# Binding a Helical Face of a NIPSNAP Domain Protein

How does a small protein grip a surface where greasy side chains lie among charged and polar ones? Covering the greasy parts is favorable, but polar groups stripped of water need new partners. That is the problem posed by this site on a NIPSNAP domain-containing protein from Alkalihalobacillus.

Target sequence: MTKELQIFMEYKVKQEMIEEYEKLMSSILQQLEVLGATDINWFVASDQPYLYVEMFKVETHRQYEEIKQIRQSTSEPIFGKMIPLIEGGEKKIHCWAFERKE

Starting minibinder, 83 residues: SLERRMEDLVREIEEVLKKEGVTPNQRKGLSEIKEALERGEFQEKIPRAANTVDADGLPIKDRAIVEILKEARRINWAVAELQ

The two are predicted to dock like this:
């Protein structure tokens, strides 16, 4: 299947790690681009402190599955640095893929 | 064609490796990507080489290197679809 996918990544950052997390994010976003993500956006929830969302598009389900797996791997040189900053660790980095209906 | 894309990428890597400011990790990782392309060796070799580039731990400033990494990943996926 070759339909473009809209990806959402959602997680909470440990309160004491916010500054470190935000400093890391330029590297994280660049790595998403390297992995083939486009239309990359980074948000913090307006009503829930420490809740962050990344939104981006990928071309295939294979790319989605690969990114999902990589984002949970502590051995990754850049993505792995994020995991200790997340409340609940890798298991609390939520990732969903959606297809546009219009 | 896929073969043409691989050849073009090898040449782009060769040009980037001539630049000043390429870090030791970038040089090593880019050379490994070039080798993989020349030998037709894909799958785990491309991600490993990309991780070597990423070992610096900082955002890559040279957009040419970023574009090389993007194209290498796209080629690797295209090869995987043929298998």
């Amino acid at each position: 299947m070759t339909k473009e996918l809209q990806i959402f990544m959602e997680y909470k950052v440990k309160q004491e790690m916010i500054e470190e997390y935000e400093k890391l994010m330029s590297s994280i976003l660049q790595q998403l681009e390297v992995l083939g993500a486009t239309d990359i956006n980074w948000f913090v929830a307006s009503d829930q402190p420490y809740l962050y969302v990344e939104m981006f598009k990928v071309e295939t389900h294979r790319q989605y599955e690969e990114i999902k797996q990589i984002r949970q791997s502590t051995s990754e040189p850049i993505f792995g640095k994020m995991i200790p900053l997340i409340e609940g660790g890798e298991k609390k980095i939520h990732c969903w893929a959606f297809e546009r209906k219009e | 064609s896929l073969e043409r894309r691989m050849e073009d990428l090898v040449r782009e890597i060769e040009e980037v490796l001539k630049k000043e400011g390429v870090t030791p990790n970038q040089r090593k990782g880019l050379s490994e990507i070039k080798e993989a392309l020349e030998r037709g060796e894909f799958q785990e070799k491309i991600p490993r080489a990309a991780n070597t580039v990423d070992a610096d731990g900082l955002p890559i400033k040279d957009r040419a290197i970023v574009e090389i990494l993007k194209e290498a990943r796209r080629i690797n996926w295209a090869v995987a679809e043929l298998q």

Every structure and outcome here is a computer's prediction, and none is a laboratory measurement. Each trial is compared with the parent sequence, meaning the best design so far.

## The loop and the fourth helix

Trial 1. Is the binder substitution P59→E worth keeping?

Result: Not especially; predicted binding barely changes. In the loop before the binder's fourth helix, P59 rests against target S26 and S27. Glutamate instead hydrogen-bonds to S26 and makes a backbone hydrogen bond to S27, apparently an even trade.

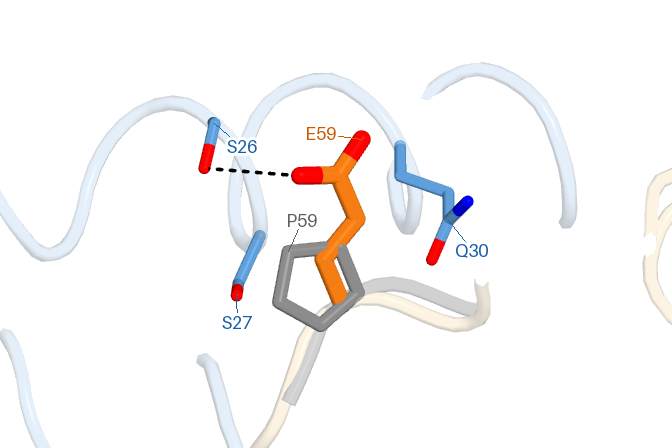
P59→E beside target S26, S27 and Q30, with the old side chain gray, the new one orange and target residues blue. These views use one predicted model apiece and draw its polar contacts as dashes; some don't hold up in repeat predictions, and the text doesn't count them.

Trial 2. Does the K70→L variant gain or lose affinity?

Result: It loses a great deal of predicted affinity. K70, on the binder's fourth helix, lies against target E33 and V34 and forms a salt bridge with E33. Leucine offers hydrocarbon but no charge, which may be the trouble, although the variant cannot be placed reliably enough to read its contacts.

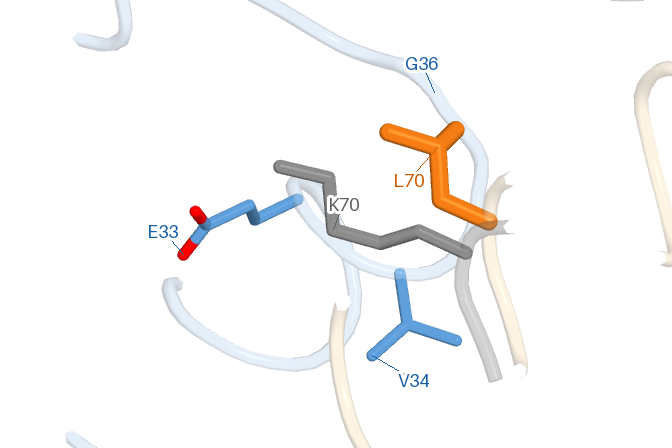
K70→L with target E33, V34 and G36.

Trial 3. Should G57→F + W77→E be avoided?

Result: Yes, predicted binding drops sharply. Binder loop residue G57 only grazes target S27 and K81, while W77, on the fourth helix, covers target L35, Q63 and E66 and hydrogen-bonds to E66. No dependable docking emerges for the variant. Putting an acid near E66 could hurt, as could crowding the loop with a ring.

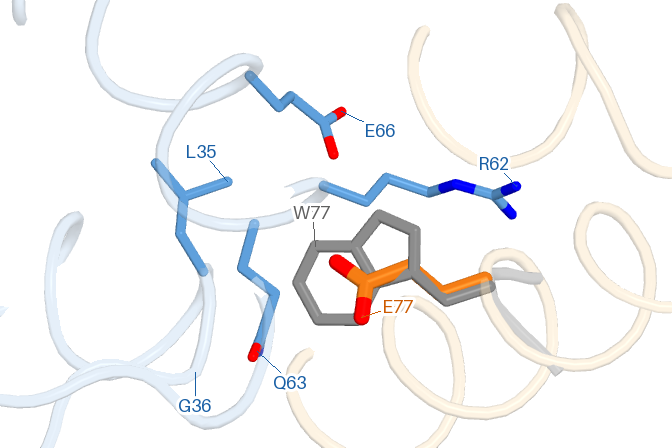
W77→E, laid onto the earlier design's pose, with target L35, G36, R62, Q63 and E66.

Trial 4. True or false: R63→Y costs the binder some of its binding.

Result: True, modelled binding is weaker. R63, on the fourth helix, forms a salt bridge with target E33. Tyrosine hydrogen-bonds to E33 and leans on it, and binder R73 gains contact with target V34. These neutral contacts seem a poor replacement for the charge pair.

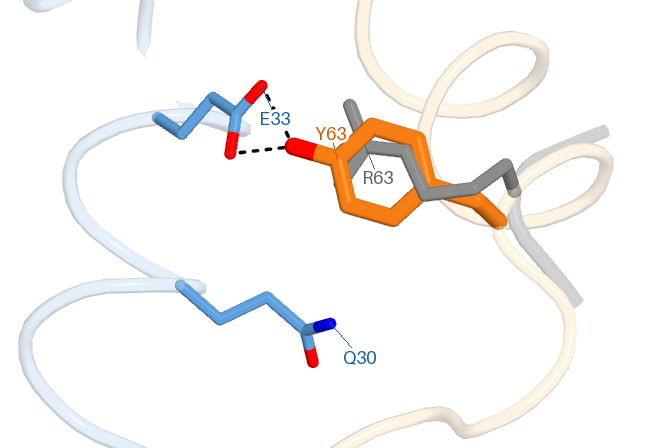
R63→Y with target Q30 and E33.

Trial 5. Is R73→Y tolerated without loss of affinity?

Result: Yes, and predicted affinity even improves. Further along the same helix, R73 touches target L35 and pairs with E66. Tyrosine gives up that salt bridge but lies across both V34 and L35, suggesting that covering this hydrophobic patch is worth more than the charge. Y73 enters the parent sequence.

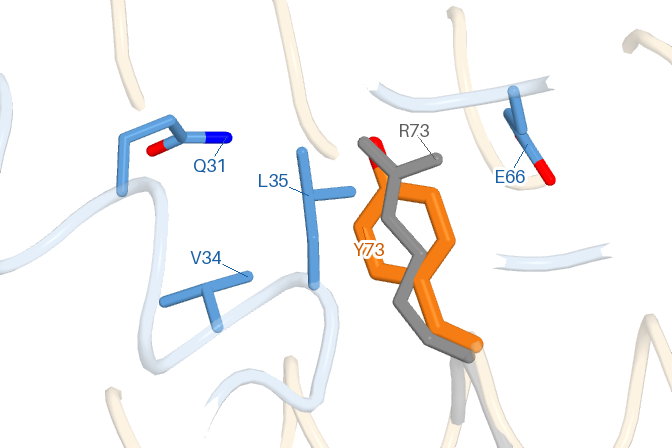
R73→Y with target Q31, V34, L35 and E66.

Trial 6. With Y73 present, is the interaction likely to be reinforced by P59→E?

Result: Yes, it is predicted to be reinforced. Proline again gives way to hydrogen bonds with target S26 and, through the backbone, S27, but now the glutamate also packs against S26. That small difference from trial 1 may not fully explain the gain, so a substitution's value can depend on its background. E59 is kept.

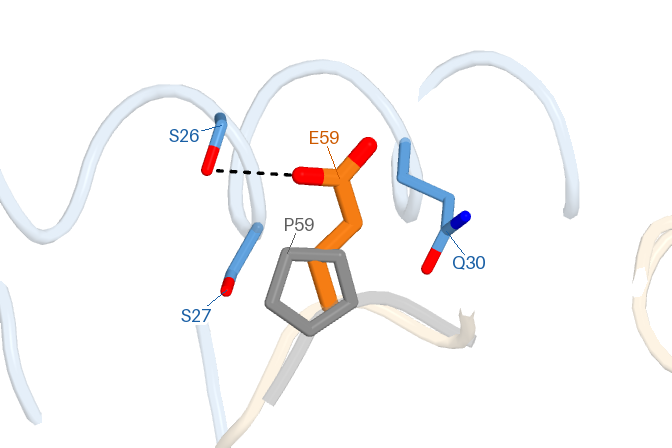
P59→E with target S26, S27 and Q30.

## The third helix and its surroundings

Trial 7. Is E15→R + D54→T worth keeping?

Result: Yes, predicted binding improves. Position 15, on the binder's first helix, has no lasting target contact either way. D54, on the third helix, hydrogen-bonds to target Q31 and sits against P77 and I78; threonine keeps only I78, and binder E59 loses its backbone bond to S27. Removing a charge from beside hydrophobic residues may help, but neither substitution is tested alone. Both are carried forward.

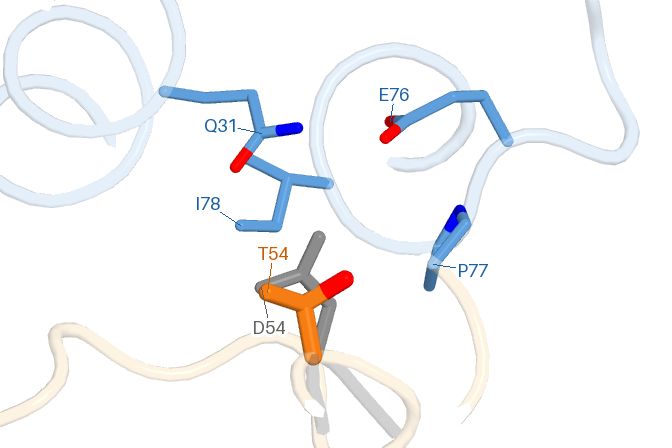
D54→T with target Q31, E76, P77 and I78.

## The fourth helix and the adjoining loop

Trial 8. Does the R63→M variant gain or lose affinity?

Result: It loses predicted affinity. Methionine is long and flexible like arginine, but uncharged. The salt bridge to target E33 disappears, leaving only a glancing contact with Q30. As with tyrosine, the missing charge pair is the likely cause.

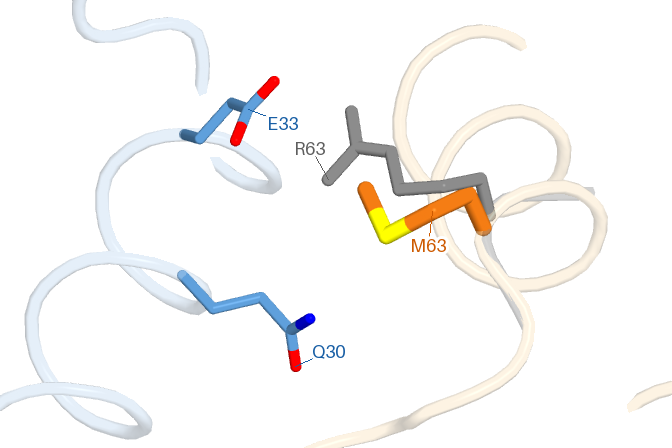
R63→M with target Q30 and E33.

Trial 9. Should A55→Q + L69→Y be avoided?

Result: Yes, modelled binding falls steeply. In the binder's loop, A55 brushes target P77, whereas glutamine brushes K81. On the fourth helix, position 69 meets target V34 as either leucine or tyrosine. Both new side chains are bulkier, but the contacts neither explain so large a loss nor single out a culprit.

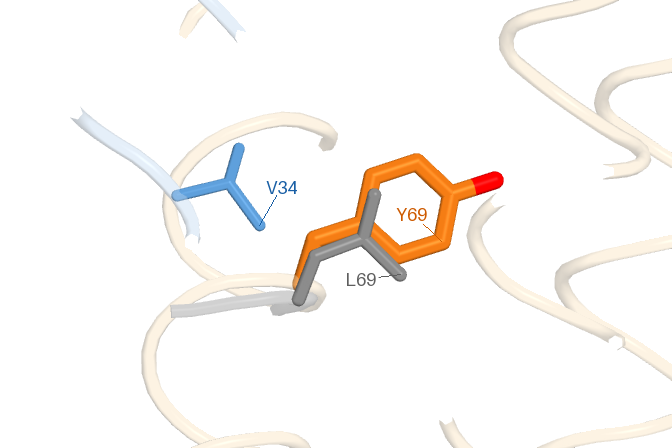
L69→Y with target V34.

Trial 10. True or false: R27→K + L58→F costs the binder some of its binding.

Result: False; predicted binding is retained. Position 27, on the binder's second helix, stays positive and makes no consistent target contact. Loop residue L58 skims target S27 and K81, and phenylalanine adds only a faint touch on I78. The parent sequence stands.

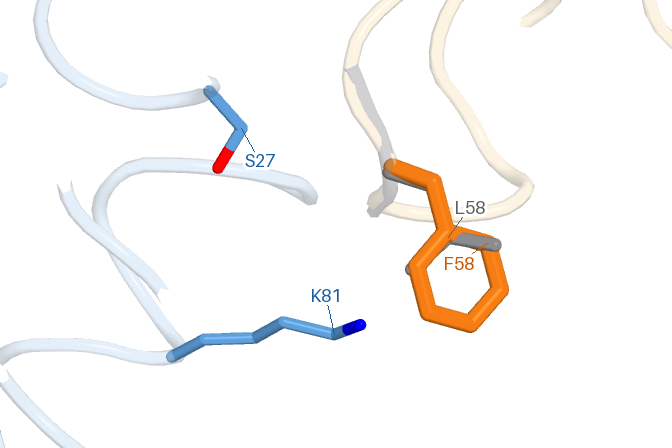
L58→F with target S27 and K81.

Trial 11. Is M6→A + L58→F tolerated without loss of affinity?

Result: Yes, with computed affinity about unchanged. Neither residue at position 6, on the binder's first helix, engages the target steadily, and F58 now skims only target S27. The ring probably lies too far toward the rim to bury much surface. Neither substitution is adopted here.

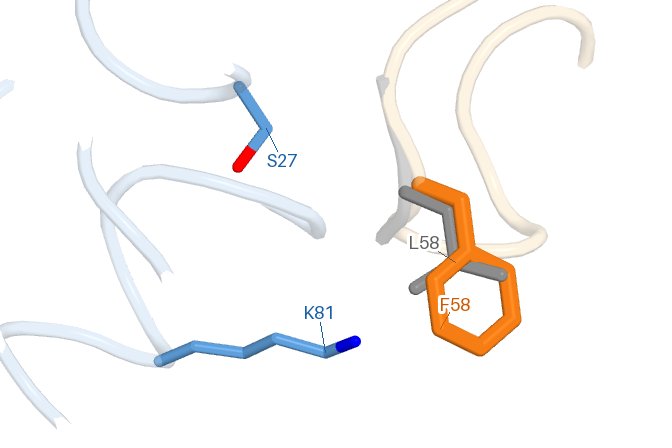
L58→F with target S27 and K81.

## Contacts around target P77 and E33

Trial 12. Is the interaction likely to be reinforced by M6→A + T54→V?

Result: Yes, the prediction is for stronger binding. Binder position 6 still lacks steady contact. Valine replaces threonine's hydroxyl with a methyl and reaches target P77 as well as I78, while binder N51 gains a hydrogen bond to target E76. Since M6→A brings no evident gain in trial 11, better hydrophobic packing at 54 is the likelier explanation, though it is not isolated. Both join the parent sequence.

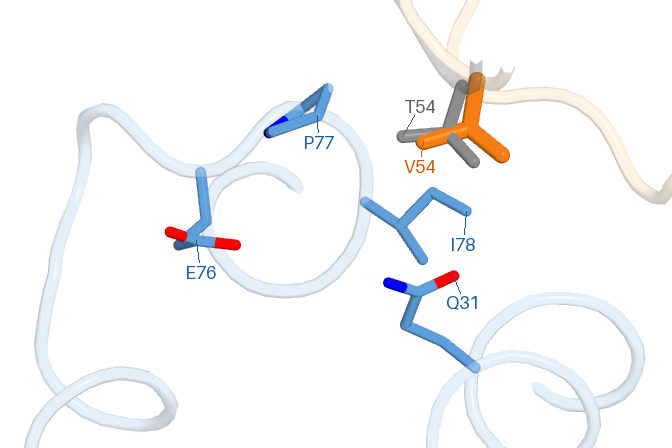
T54→V with target Q31, E76, P77 and I78.

Trial 13. Is K70→N worth keeping?

Result: No, predicted binding declines severely. Asparagine still touches target V34 and hydrogen-bonds to the backbone of E33 and V34, but the salt bridge with E33 is gone. Elsewhere, binder V66 meets E33, binder R74 pairs with target E59, and binder E67 no longer sits close to the like-charged E33. None of this compensates. Taken with leucine's result, it suggests that position 70 needs lysine's reach and positive charge.

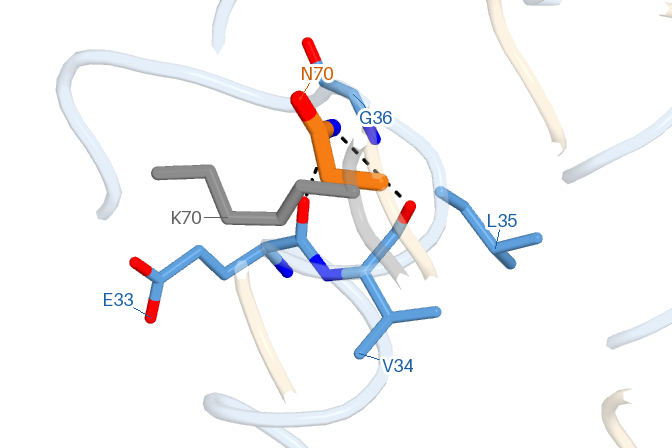
K70→N with target E33, V34, L35 and G36.

Trial 14. Does the N51→L variant gain or lose affinity?

Result: It loses heavily in predicted affinity. N51, on the binder's third helix, hydrogen-bonds to target E76 and rests on P77. Leucine keeps the P77 contact but cannot make the bond, and binder V54 loses its own contact with P77. The amide may help seat this whole helix against the target's loop.

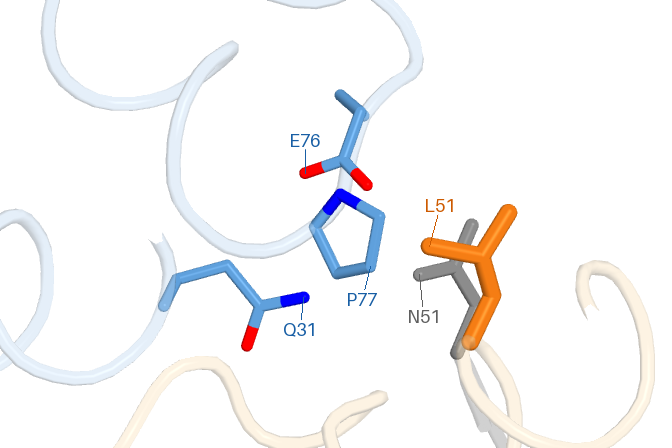
N51→L with target Q31, E76 and P77.

## Contacts along target S26 to E33

Trial 15. Should E59→L in the binder be avoided?

Result: Not necessarily; it is predicted to be neutral. Glutamate lies against target S26 and S27 and hydrogen-bonds to S26. Leucine drops that bond and packs against S26 and Q30, while both it and binder G57 gain backbone hydrogen bonds to S27. The exchanges seem to balance, and E59 stays.

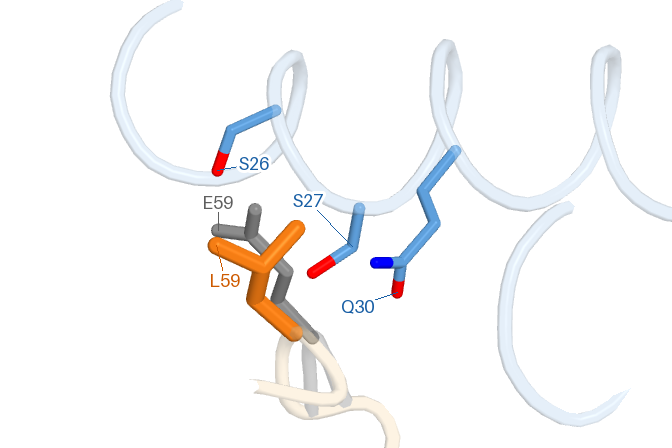
E59→L with target S26, S27 and Q30.

Trial 16. True or false: E59→R + I60→V costs the binder some of its binding.

Result: False; modelled binding holds about level. Arginine loses the hydrogen bond to target S26 but lies along S26, S27 and Q30, with a backbone bond to S27. Valine preserves I60's backbone hydrogen bond to Q30. Even a charge reversal passes in this pair, suggesting that the loop relies little on a particular side chain. The parent sequence is unchanged.

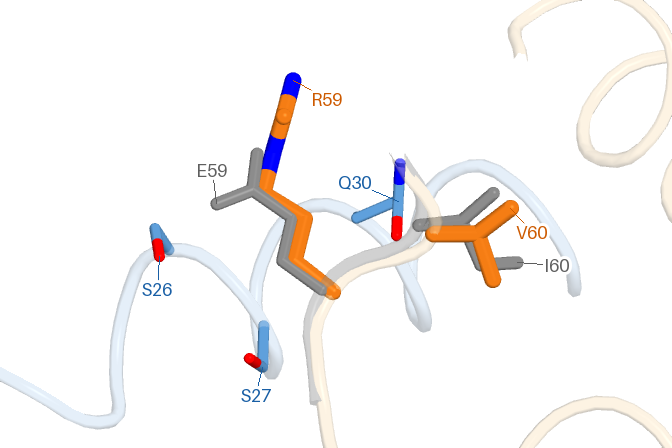
E59→R + I60→V with target S26, S27 and Q30.

Trial 17. Is R63→K + E81→T tolerated without loss of affinity?

Result: No, predicted affinity is lost. Lysine is positive but shorter than arginine, and does not maintain the contact with target E33. Near the end of the fourth helix, E81 forms a salt bridge with target R62, which threonine hardly reaches. Binder N51 also loses its bond to E76. Either broken charge pair could be responsible.

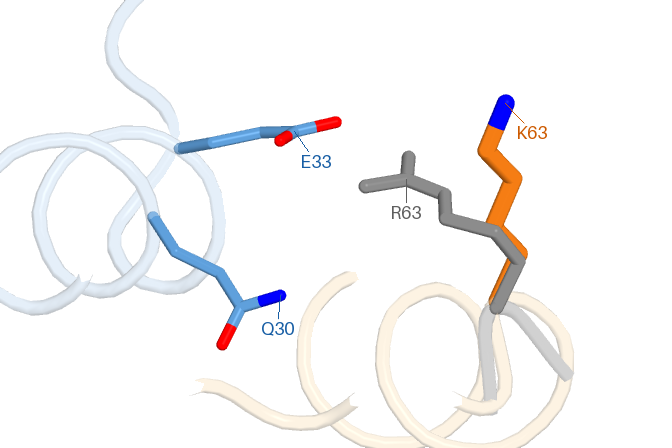
R63→K with target Q30 and E33.

## What this target wants

The best design comes from trial 12. It carries M6→A + E15→R + D54→V + P59→E + R73→Y and is predicted to bind far better than the starting design, with a confidently modelled interface.

Final sequence: SLERRAEDLVREIERVLKKEGVTPNQRKGLSEIKEALERGEFQEKIPRAANTVVADGLEIKDRAIVEILKEAYRINWAVAELQ

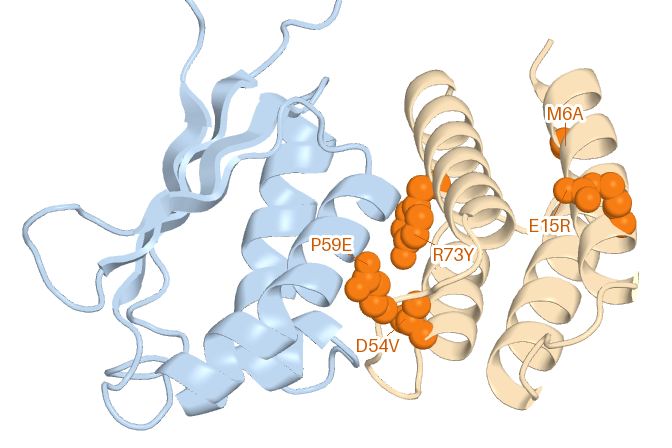
The final complex, with the target pale blue, the binder pale orange and side chains that differ from the start as orange spheres.

The predictions favor long, positive side chains facing target E33, namely binder R63 and K70. Nearby, they favor hydrophobic cover for target V34 and L35, supplied by binder Y73 with L69 beside it. The fourth helix also sets W77 against target Q63 and E66 and pairs E81 with target R62, though those two binder positions are only varied alongside others.

On the third helix, the predictions favor the amide of N51 for target E76 and a small hydrophobic residue such as V54 for P77 and I78. The binder's loop is more permissive, accepting acidic, basic or hydrophobic residues at 59 while position 60 holds target Q30 through a backbone bond.

The predictions argue against removing the charge at 63 or 70, making 51 hydrophobic, and the pairs G57→F + W77→E and A55→Q + L69→Y.